# Substitutions in a minibinder against the ferric uptake regulation protein

The target is the ferric uptake regulation protein from Pseudomonadota.

Target sequence: MTMNNQDIREKLEAHGVLPTAQRIDIARLLFTERRHYTAEDIYNRVNAEAGVNGNRKRASKATIYNTLGLFTDKGLVKEVIADPSRVFYDSFTGAHYHLYNTLTGELSDIEHGTLEISGLPELPEGAELEGVEVIVRYR

Starting minibinder: DVRRLLRFLEELIQRRPPGMSLEDFIAFLEEVIEFLSALMDIVDEAGGEGADEQLKEIQRVQRMARYRLRRARRELRRRQ

A model of the two together, with the target as the first chain:
């Protein structure tokens, strides 16, 4: 399932992001596949495509980092911090949980509806639940 | 050096100082984020030994600032 450039542009604009060519390229990668990407993954993949798609502009690492920060700030992607040194960017921003292999460093989804959480504490009066995060770590 | 600057900024962004308004803290975080974006550009263009590790550290501190900013903005909206 592939979003075309117009779909990507509209999604960026709907989240308040000006759809520059480099931002479209990064967004296309993030929204075409259900994968968890590190910034390095995105840098390597975007720049591997630069000549193939007729796009000759290579993205700098600074551009990748700043764009991912912007996408996170605007709600286009979600950061999953599996350990202090590995941050993944996830284009599926709905509630879901992850498996992290601490030996290989691979992150994957726990299929929705297969994990049940109980025993959540009562929140203080007037408090609002913002979310629950679960990372199941294995080796 | 970049390491000392980042450590200093990291300490400043972790919590809103007593006496600082929420609006002022939001503005401060926005400035830190913009400064770190510019610093990433400078370090990336300069290149050289250790640049990749510096970029990762700058990004880490910027992620912290963006996280704090999101929470501060959410709190400001609750007060309205």
């Amino acid at each position: 399932m592939t979003m075309n450039n117009q779909d990507i542009r509209e999604k960026l604009e709907a989240h308040g992001v000006l759809p520059t060519a480099q931002r479209i390229d990064i967004a296309r990668l993030l929204f075409t596949e259900r994968r968890h990407y590190t910034a390095e993954d995105i840098y390597n993949r975007v720049n591997a495509e630069a000549g193939v798609n007729g796009n000759r502009k290579r993205a700098s690492k600074a551009t990748i980092y700043n764009t991912l920060g912007l996408f996170t700030d605007k709600g286009l992607v979600k950061e999953v911090i599996a350990d202090p040194s590995r941050v993944f960017y996830d284009s599926f921003t709905g509630a879901h949980y992850h498996l992290y292999n601490t030996l290989t460093g691979e992150l994957s989804d726990i299929e929705h509806g297969t994990l049940e959480i109980s025993g959540l504490p009562e929140l203080p009066e007037g408090a609002e639940l913002e979310g629950v995060e679960v990372i199941v770590r294995y080796r | 050096d970049v390491r000392r600057l980042l450590r200093f900024l990291e300490e400043l962004i972790q919590r809103r100082p007593p006496g600082m308004s929420l609006e002022d803290f939001i503005a401060f975080l926005e400035e830190v984020i913009e400064f770190l974006s510019a610093l990433m550009d400078i370090v990336d263009e300069a290149g050289g030994e250790g640049a990749d590790e510096q970029l990762k550290e700058i990004q880490r501190v910027q992620r912290m600032a963006r996280y704090r900013l999101r929470r501060a903005r959410r709190e400001l909206r609750r007060r309205q």

All structures and binding effects described here come from computed predictions, not from measurements.

## Valine at 20, arginine at 59

Where the binder has valine in place of Met20 and arginine in place of Gln59, its predicted affinity falls steeply. Position 20, in a loop, makes no lasting target contact either way. In helix 3, Gln59 rests on the target's Tyr65 and hydrogen-bonds to its Tyr89, while arginine keeps only the first contact. The binder's Asp52 and Leu55 also lose packing, so the longer, charged side chain may crowd this patch. The starting design remains the template, the best design so far, on which each mutant is built.

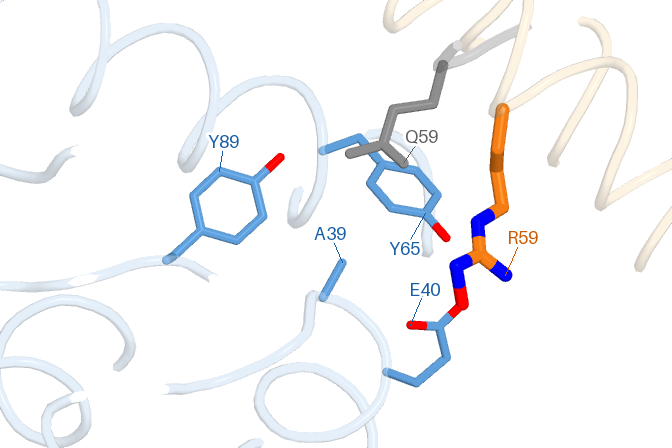
Arginine in place of Gln59 near the target's Tyr65 and Tyr89, with the old side chain gray, the new one orange and target residues blue. In every panel, a dashed line is a polar contact in that particular model; the discussion ignores those that don't recur across predictions.

## Threonine at 40, valine at 56

The mutant with threonine in place of Met40 and valine in place of Lys56 is predicted to lose affinity. Met40, in helix 2, lies against the target's Tyr65 and Asn66, whereas threonine meets Lys61, Ala62 and Tyr65. Val56 trades lysine's faint touch on Tyr65 for packing on the target's Ser85. The binder's Asp44 gains a salt bridge to the target's Lys61 but loses its hydrogen bonds to Ser60 and the adjoining backbone, possibly a poor exchange.

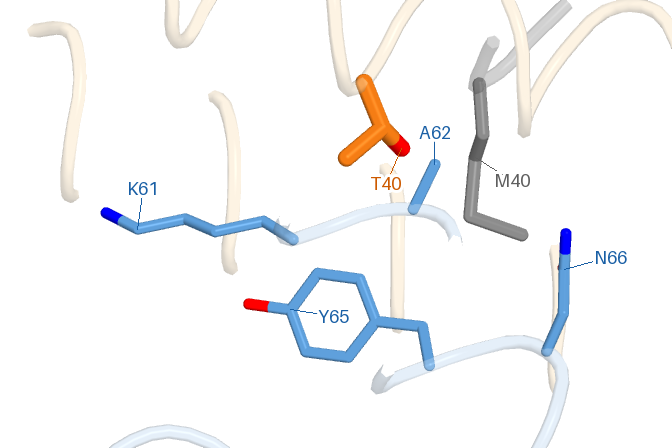
Threonine in place of Met40, with the target's Lys61, Ala62, Tyr65 and Asn66.

## Lysine at 37, tyrosine at 40

With lysine in place of Ser37 and tyrosine in place of Met40, the modelled binder engages the target far less well than the template does. No reliable bound arrangement emerges, so the new contacts are unknown. In the template, Ser37 hydrogen-bonds to the target's Asn66, which Met40 also touches. Two larger side chains may not fit there.

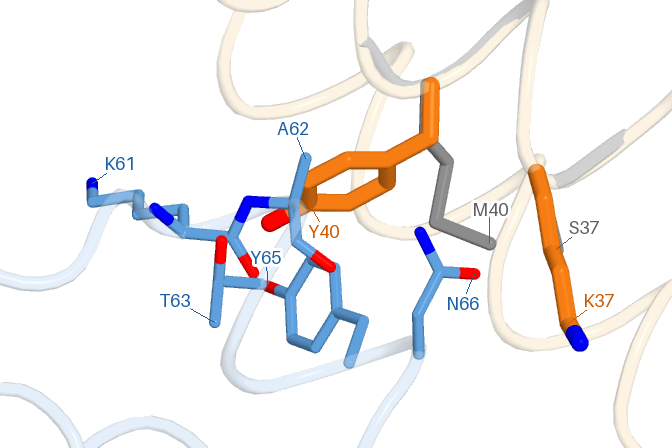
Lysine in place of Ser37 and tyrosine in place of Met40, laid onto the template's pose beside the target's Ala62, Tyr65 and Asn66.

## Phenylalanine at 40, valine at 59

With phenylalanine in place of Met40 and valine in place of Gln59, the interface is expected to become much weaker. The mutant cannot be placed on the target with confidence. Both original residues lean on the target's Tyr65, and a rigid ring and a short, branched side chain may follow its surface less well.

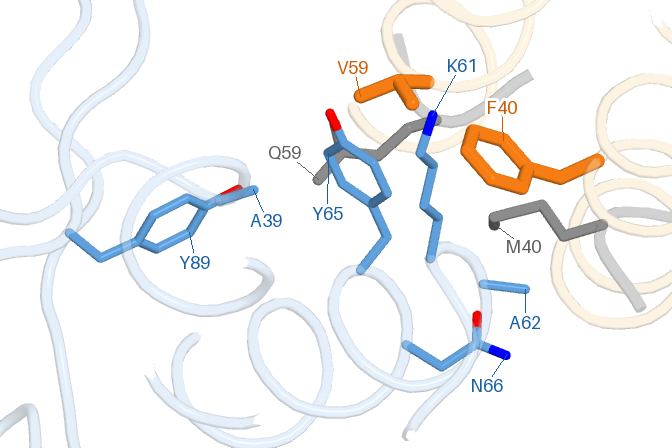
Phenylalanine in place of Met40 and valine in place of Gln59, near the target's Tyr65, Asn66 and Tyr89.

## Phenylalanine at 40, glutamate at 41

Where the binder carries phenylalanine in place of Met40 and glutamate in place of Asp41, computed affinity drops sharply. The binding geometry is again uncertain. Asp41 only grazes the target's Ala62 and Asn66, so suspicion falls on position 40. Every aromatic residue tried there accompanies a large predicted loss, though none is tested alone.

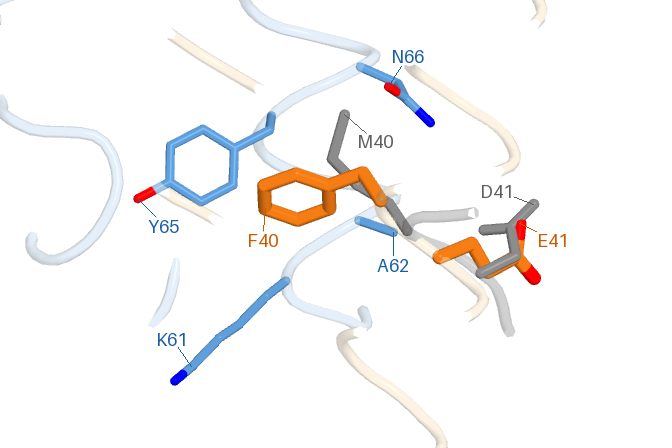
Phenylalanine in place of Met40 and glutamate in place of Asp41, beside the target's Ala62, Tyr65 and Asn66.

## Histidine at 37, aspartate at 78

The mutant with histidine in place of Ser37 and aspartate in place of Arg78 has lower predicted affinity. Histidine keeps serine's hydrogen bond to the target's Asn66 and adds packing, while Asp78 gives up arginine's marginal contact with the target's Glu128. These contacts do not readily explain the loss, although a negative charge near that glutamate could be unfavorable.

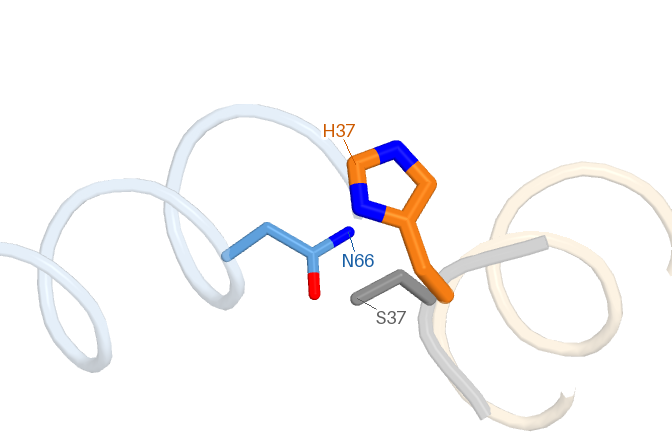
Histidine in place of Ser37, with the target's Asn66.

## Phenylalanine at 55, lysine at 63

With phenylalanine in place of Leu55 and lysine in place of Arg63, predicted engagement of the target is far poorer than the template's. No dependable complex is found. Leu55 normally sits against the target's Lys61 and Tyr65, and Arg63 against its strand residues Glu79 and Val87. Lysine preserves the charge, so shape may be the problem at either site.

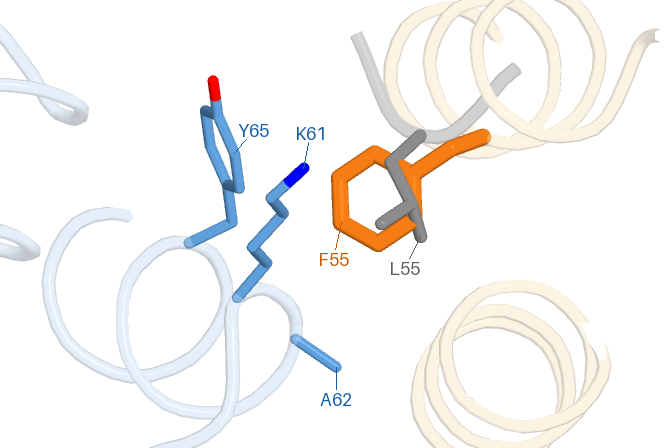
Phenylalanine in place of Leu55, near the target's Lys61, Ala62 and Tyr65.

## Alanine at 41, isoleucine at 62

Given alanine in place of Asp41 and isoleucine in place of Gln62, the modelled interface weakens. Both original residues just brush the target's Asn66, and neither replacement does. Elsewhere, the binder's Asp52 and Leu55 lose packing and its Gln59 loses the bond to the target's Tyr89. Substitutions at the rim can apparently unsettle neighboring contacts.

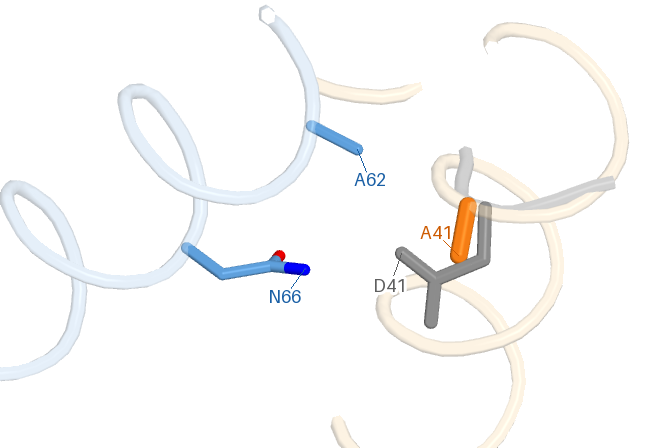
Alanine in place of Asp41, with the target's Ala62 and Asn66.

## Tyrosine at 44, lysine at 70

Where tyrosine stands in place of Asp44 and lysine in place of Arg70, the binder's predicted affinity plunges. The model gives no trustworthy placement. Arg70 hardly reaches the target's Thr72, but Asp44 hydrogen-bonds to the target's Ser60 and the backbone of Lys61 and Ala62. A small carboxylate suits the exposed backbone NH groups at the start of a helix, and tyrosine probably cannot fill that role.

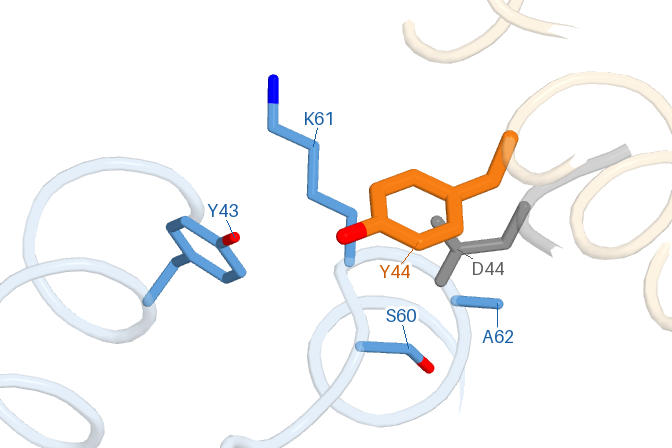
Tyrosine in place of Asp44, with the target's Ser60, Lys61 and Ala62.

## Valine at 56, methionine at 62

The mutant with valine in place of Lys56 and methionine in place of Gln62 loses affinity in the prediction. Val56 finds no lasting partner this time, and Met62 only skims the target's Tyr65 and Asn66. The binder's Asp41 picks up a hydrogen bond to the target's Ser60, while Asp44 loses its bonds to Ser60 and Ala62. Both valine 56 mutants disturb Asp44, hinting at an indirect effect.

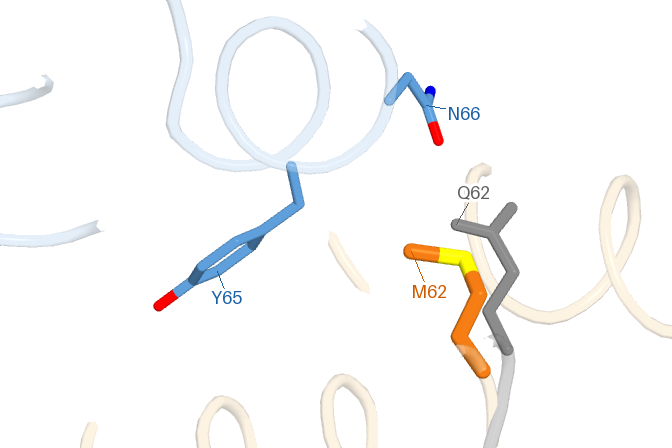
Methionine in place of Gln62, beside the target's Tyr65 and Asn66.

## Tyrosine at 55, leucine at 66

With tyrosine in place of Leu55 and leucine in place of Arg66, the target is predicted to be held far more weakly than by the template. The mutant's position on the target is unresolved. As with phenylalanine, a ring at 55 may be too bulky. Leucine also lacks the reach and charge of Arg66, which lies over the target's Gly69, near Asp73.

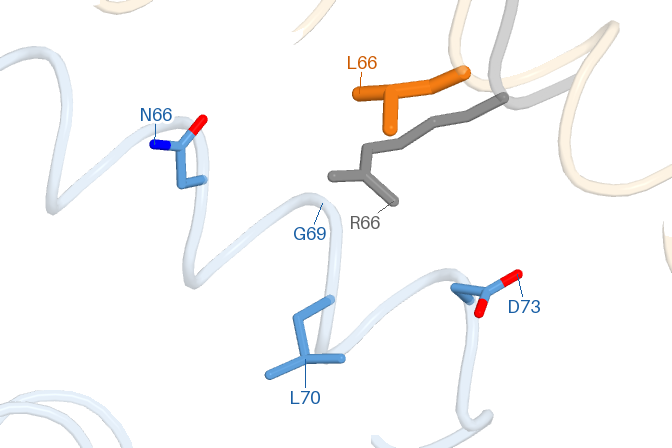
Leucine in place of Arg66, with the target's Asn66, Gly69, Leu70 and Asp73.

## Alanine at 42, asparagine at 59

With alanine in place of Ile42 and asparagine in place of Gln59, the interface is expected to become stronger. Position 42 has no persistent target contact before or after. Asn59 still packs against the target's Tyr65 but drops the hydrogen bond to Tyr89, so that bond seems dispensable. A compact polar residue may fit here better than arginine or valine, but the contacts do not explain the gain, and Ala42 could contribute. This mutant becomes the template.

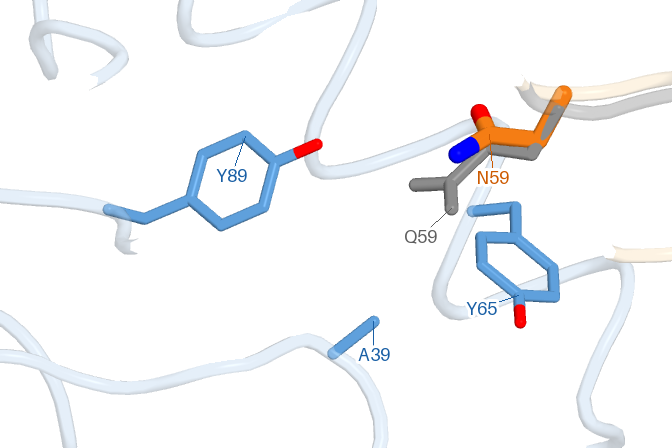
Asparagine in place of Gln59, near the target's Tyr65 and Tyr89.

## Asparagine at 44, alanine at 63

Where the binder takes asparagine in place of Asp44 and alanine in place of Arg63, modelled affinity falls a long way. Asn44 still touches the target's Ala62 but makes none of aspartate's hydrogen bonds, suggesting that the carboxylate matters as well as size. Ala63 keeps contact with the target's Val87 but not Glu79, and the binder's Arg66 moves its salt bridge from Asp73 to Glu79. Either substitution could be responsible.

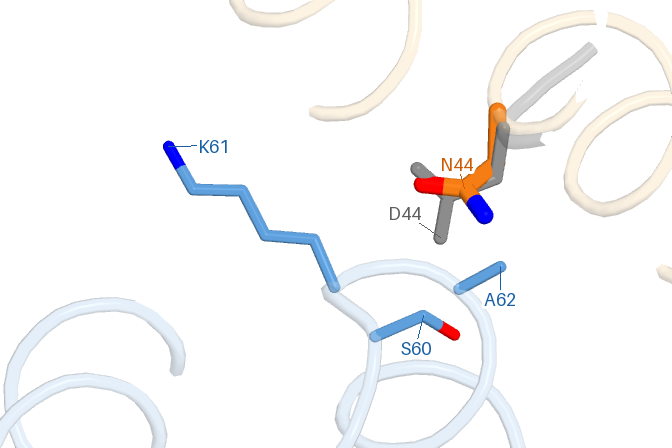
Asparagine in place of Asp44, with the target's Ser60, Lys61 and Ala62.

## Asparagine at 62, alanine at 69

The mutant with asparagine in place of Gln62 and alanine in place of Leu69 gains predicted affinity. Asn62 grazes the target's Asn66 as glutamine does, position 69 makes no regular contact either way, and the binder's Arg63 stops packing on the target's Glu79. Nothing in these contacts accounts for the improvement. Still, a small polar residue may suit position 62 better than isoleucine or methionine. Both substitutions join the template.

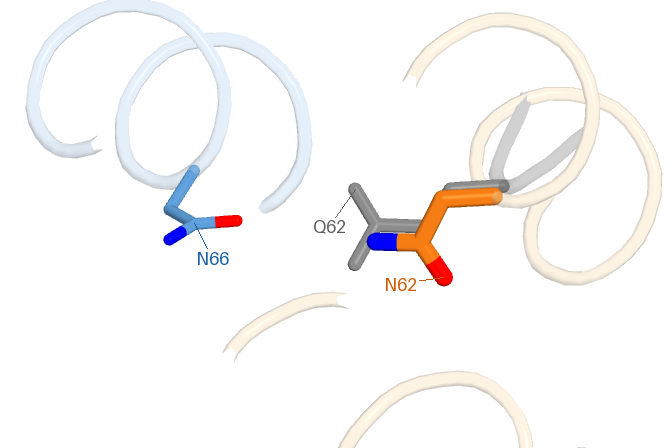
Asparagine in place of Gln62, with the target's Asn66.

## Phenylalanine at 66, asparagine at 71

With phenylalanine in place of Arg66 and asparagine in place of Arg71, computed engagement of the target is much worse than the template's. Phe66 packs on the target's Asp73 but cannot replace arginine's salt bridge to it, and Asn71 loses the bridge to the target's Glu130. The binder's Arg70 also parts from Asp73. Losing this charge pairing probably outweighs the added packing on the target's Lys61.

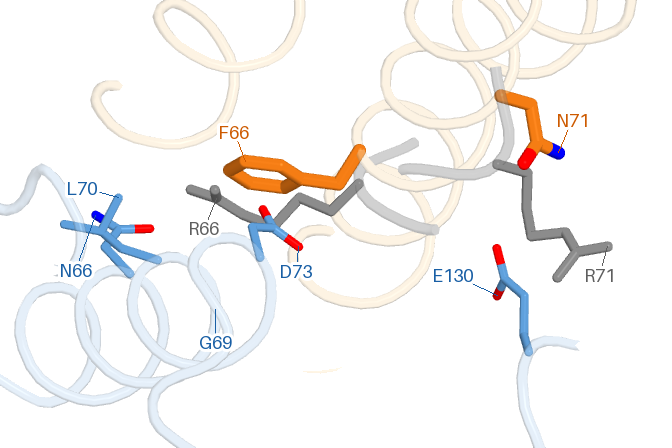
Phenylalanine in place of Arg66 and asparagine in place of Arg71, with the target's Gly69, Asp73 and Glu130.

## Asparagine at 41, alanine at 52

With asparagine in place of Asp41 and alanine in place of Asp52, the predicted interface is about as strong as before. Asn41, like aspartate, makes only light contacts. Ala52 surrenders the salt bridge and close packing with the target's Lys61, so that pairing may be worth little, unless Asn41 compensates. The template is unchanged.

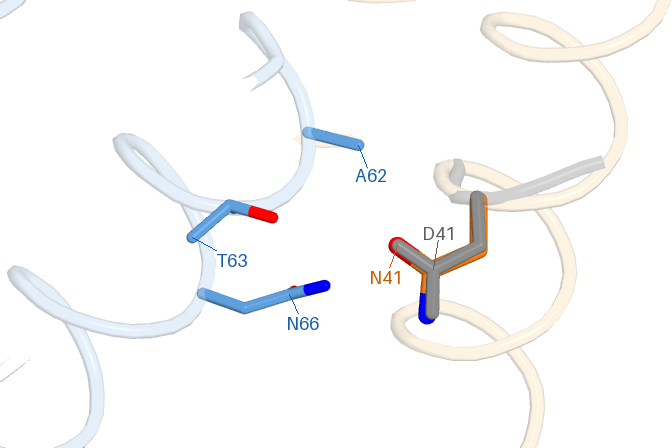
Asparagine in place of Asp41, beside the target's Ala62, Thr63 and Asn66.

## What the predictions favor

The best design carries alanine in place of Ile42 and Leu69, and asparagine in place of Gln59 and Gln62. It is predicted to bind far better than the starting design, with a confidently modelled interface.

Final minibinder: DVRRLLRFLEELIQRRPPGMSLEDFIAFLEEVIEFLSALMDAVDEAGGEGADEQLKEINRVNRMARYRARRARRELRRRQ

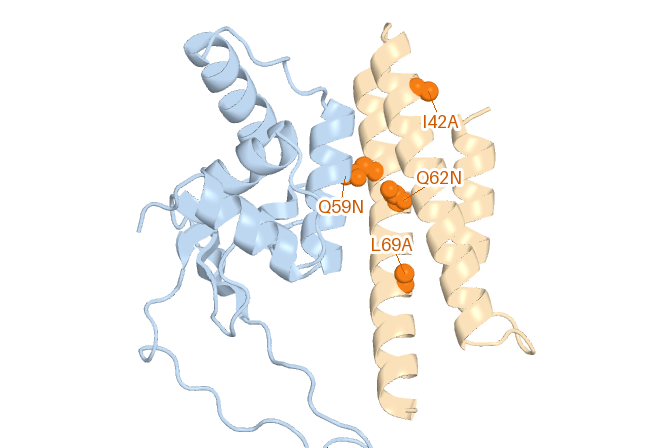
The whole final complex, with the target pale blue, the binder pale orange and side chains that differ from the start as orange spheres.

On the binder's helix 2, the predictions favor aspartate at 44 for the target's Ser60 and adjoining backbone, flexible methionine at 40 against Tyr65, and small, polar serine at 37 for Asn66. On helix 3, they favor leucine at 55, asparagine at 59 against the target's Tyr65, and asparagine at 62 on the rim. Arginines at 66 and 70 pair with the target's Asp73, and those at 71 and 74 with its Glu130. The binder's Asp52 salt bridge appears optional.

Because substitutions come in pairs, each preference is an inference. The predictions argue against aromatic residues at binder positions 40 and 55, replacing Asp44 or Arg63, valine at 56, hydrophobic residues at 62, and removing the positive charges that face the target's Asp73 and Glu130. They lean toward keeping these anchors and trying smaller side chains around them.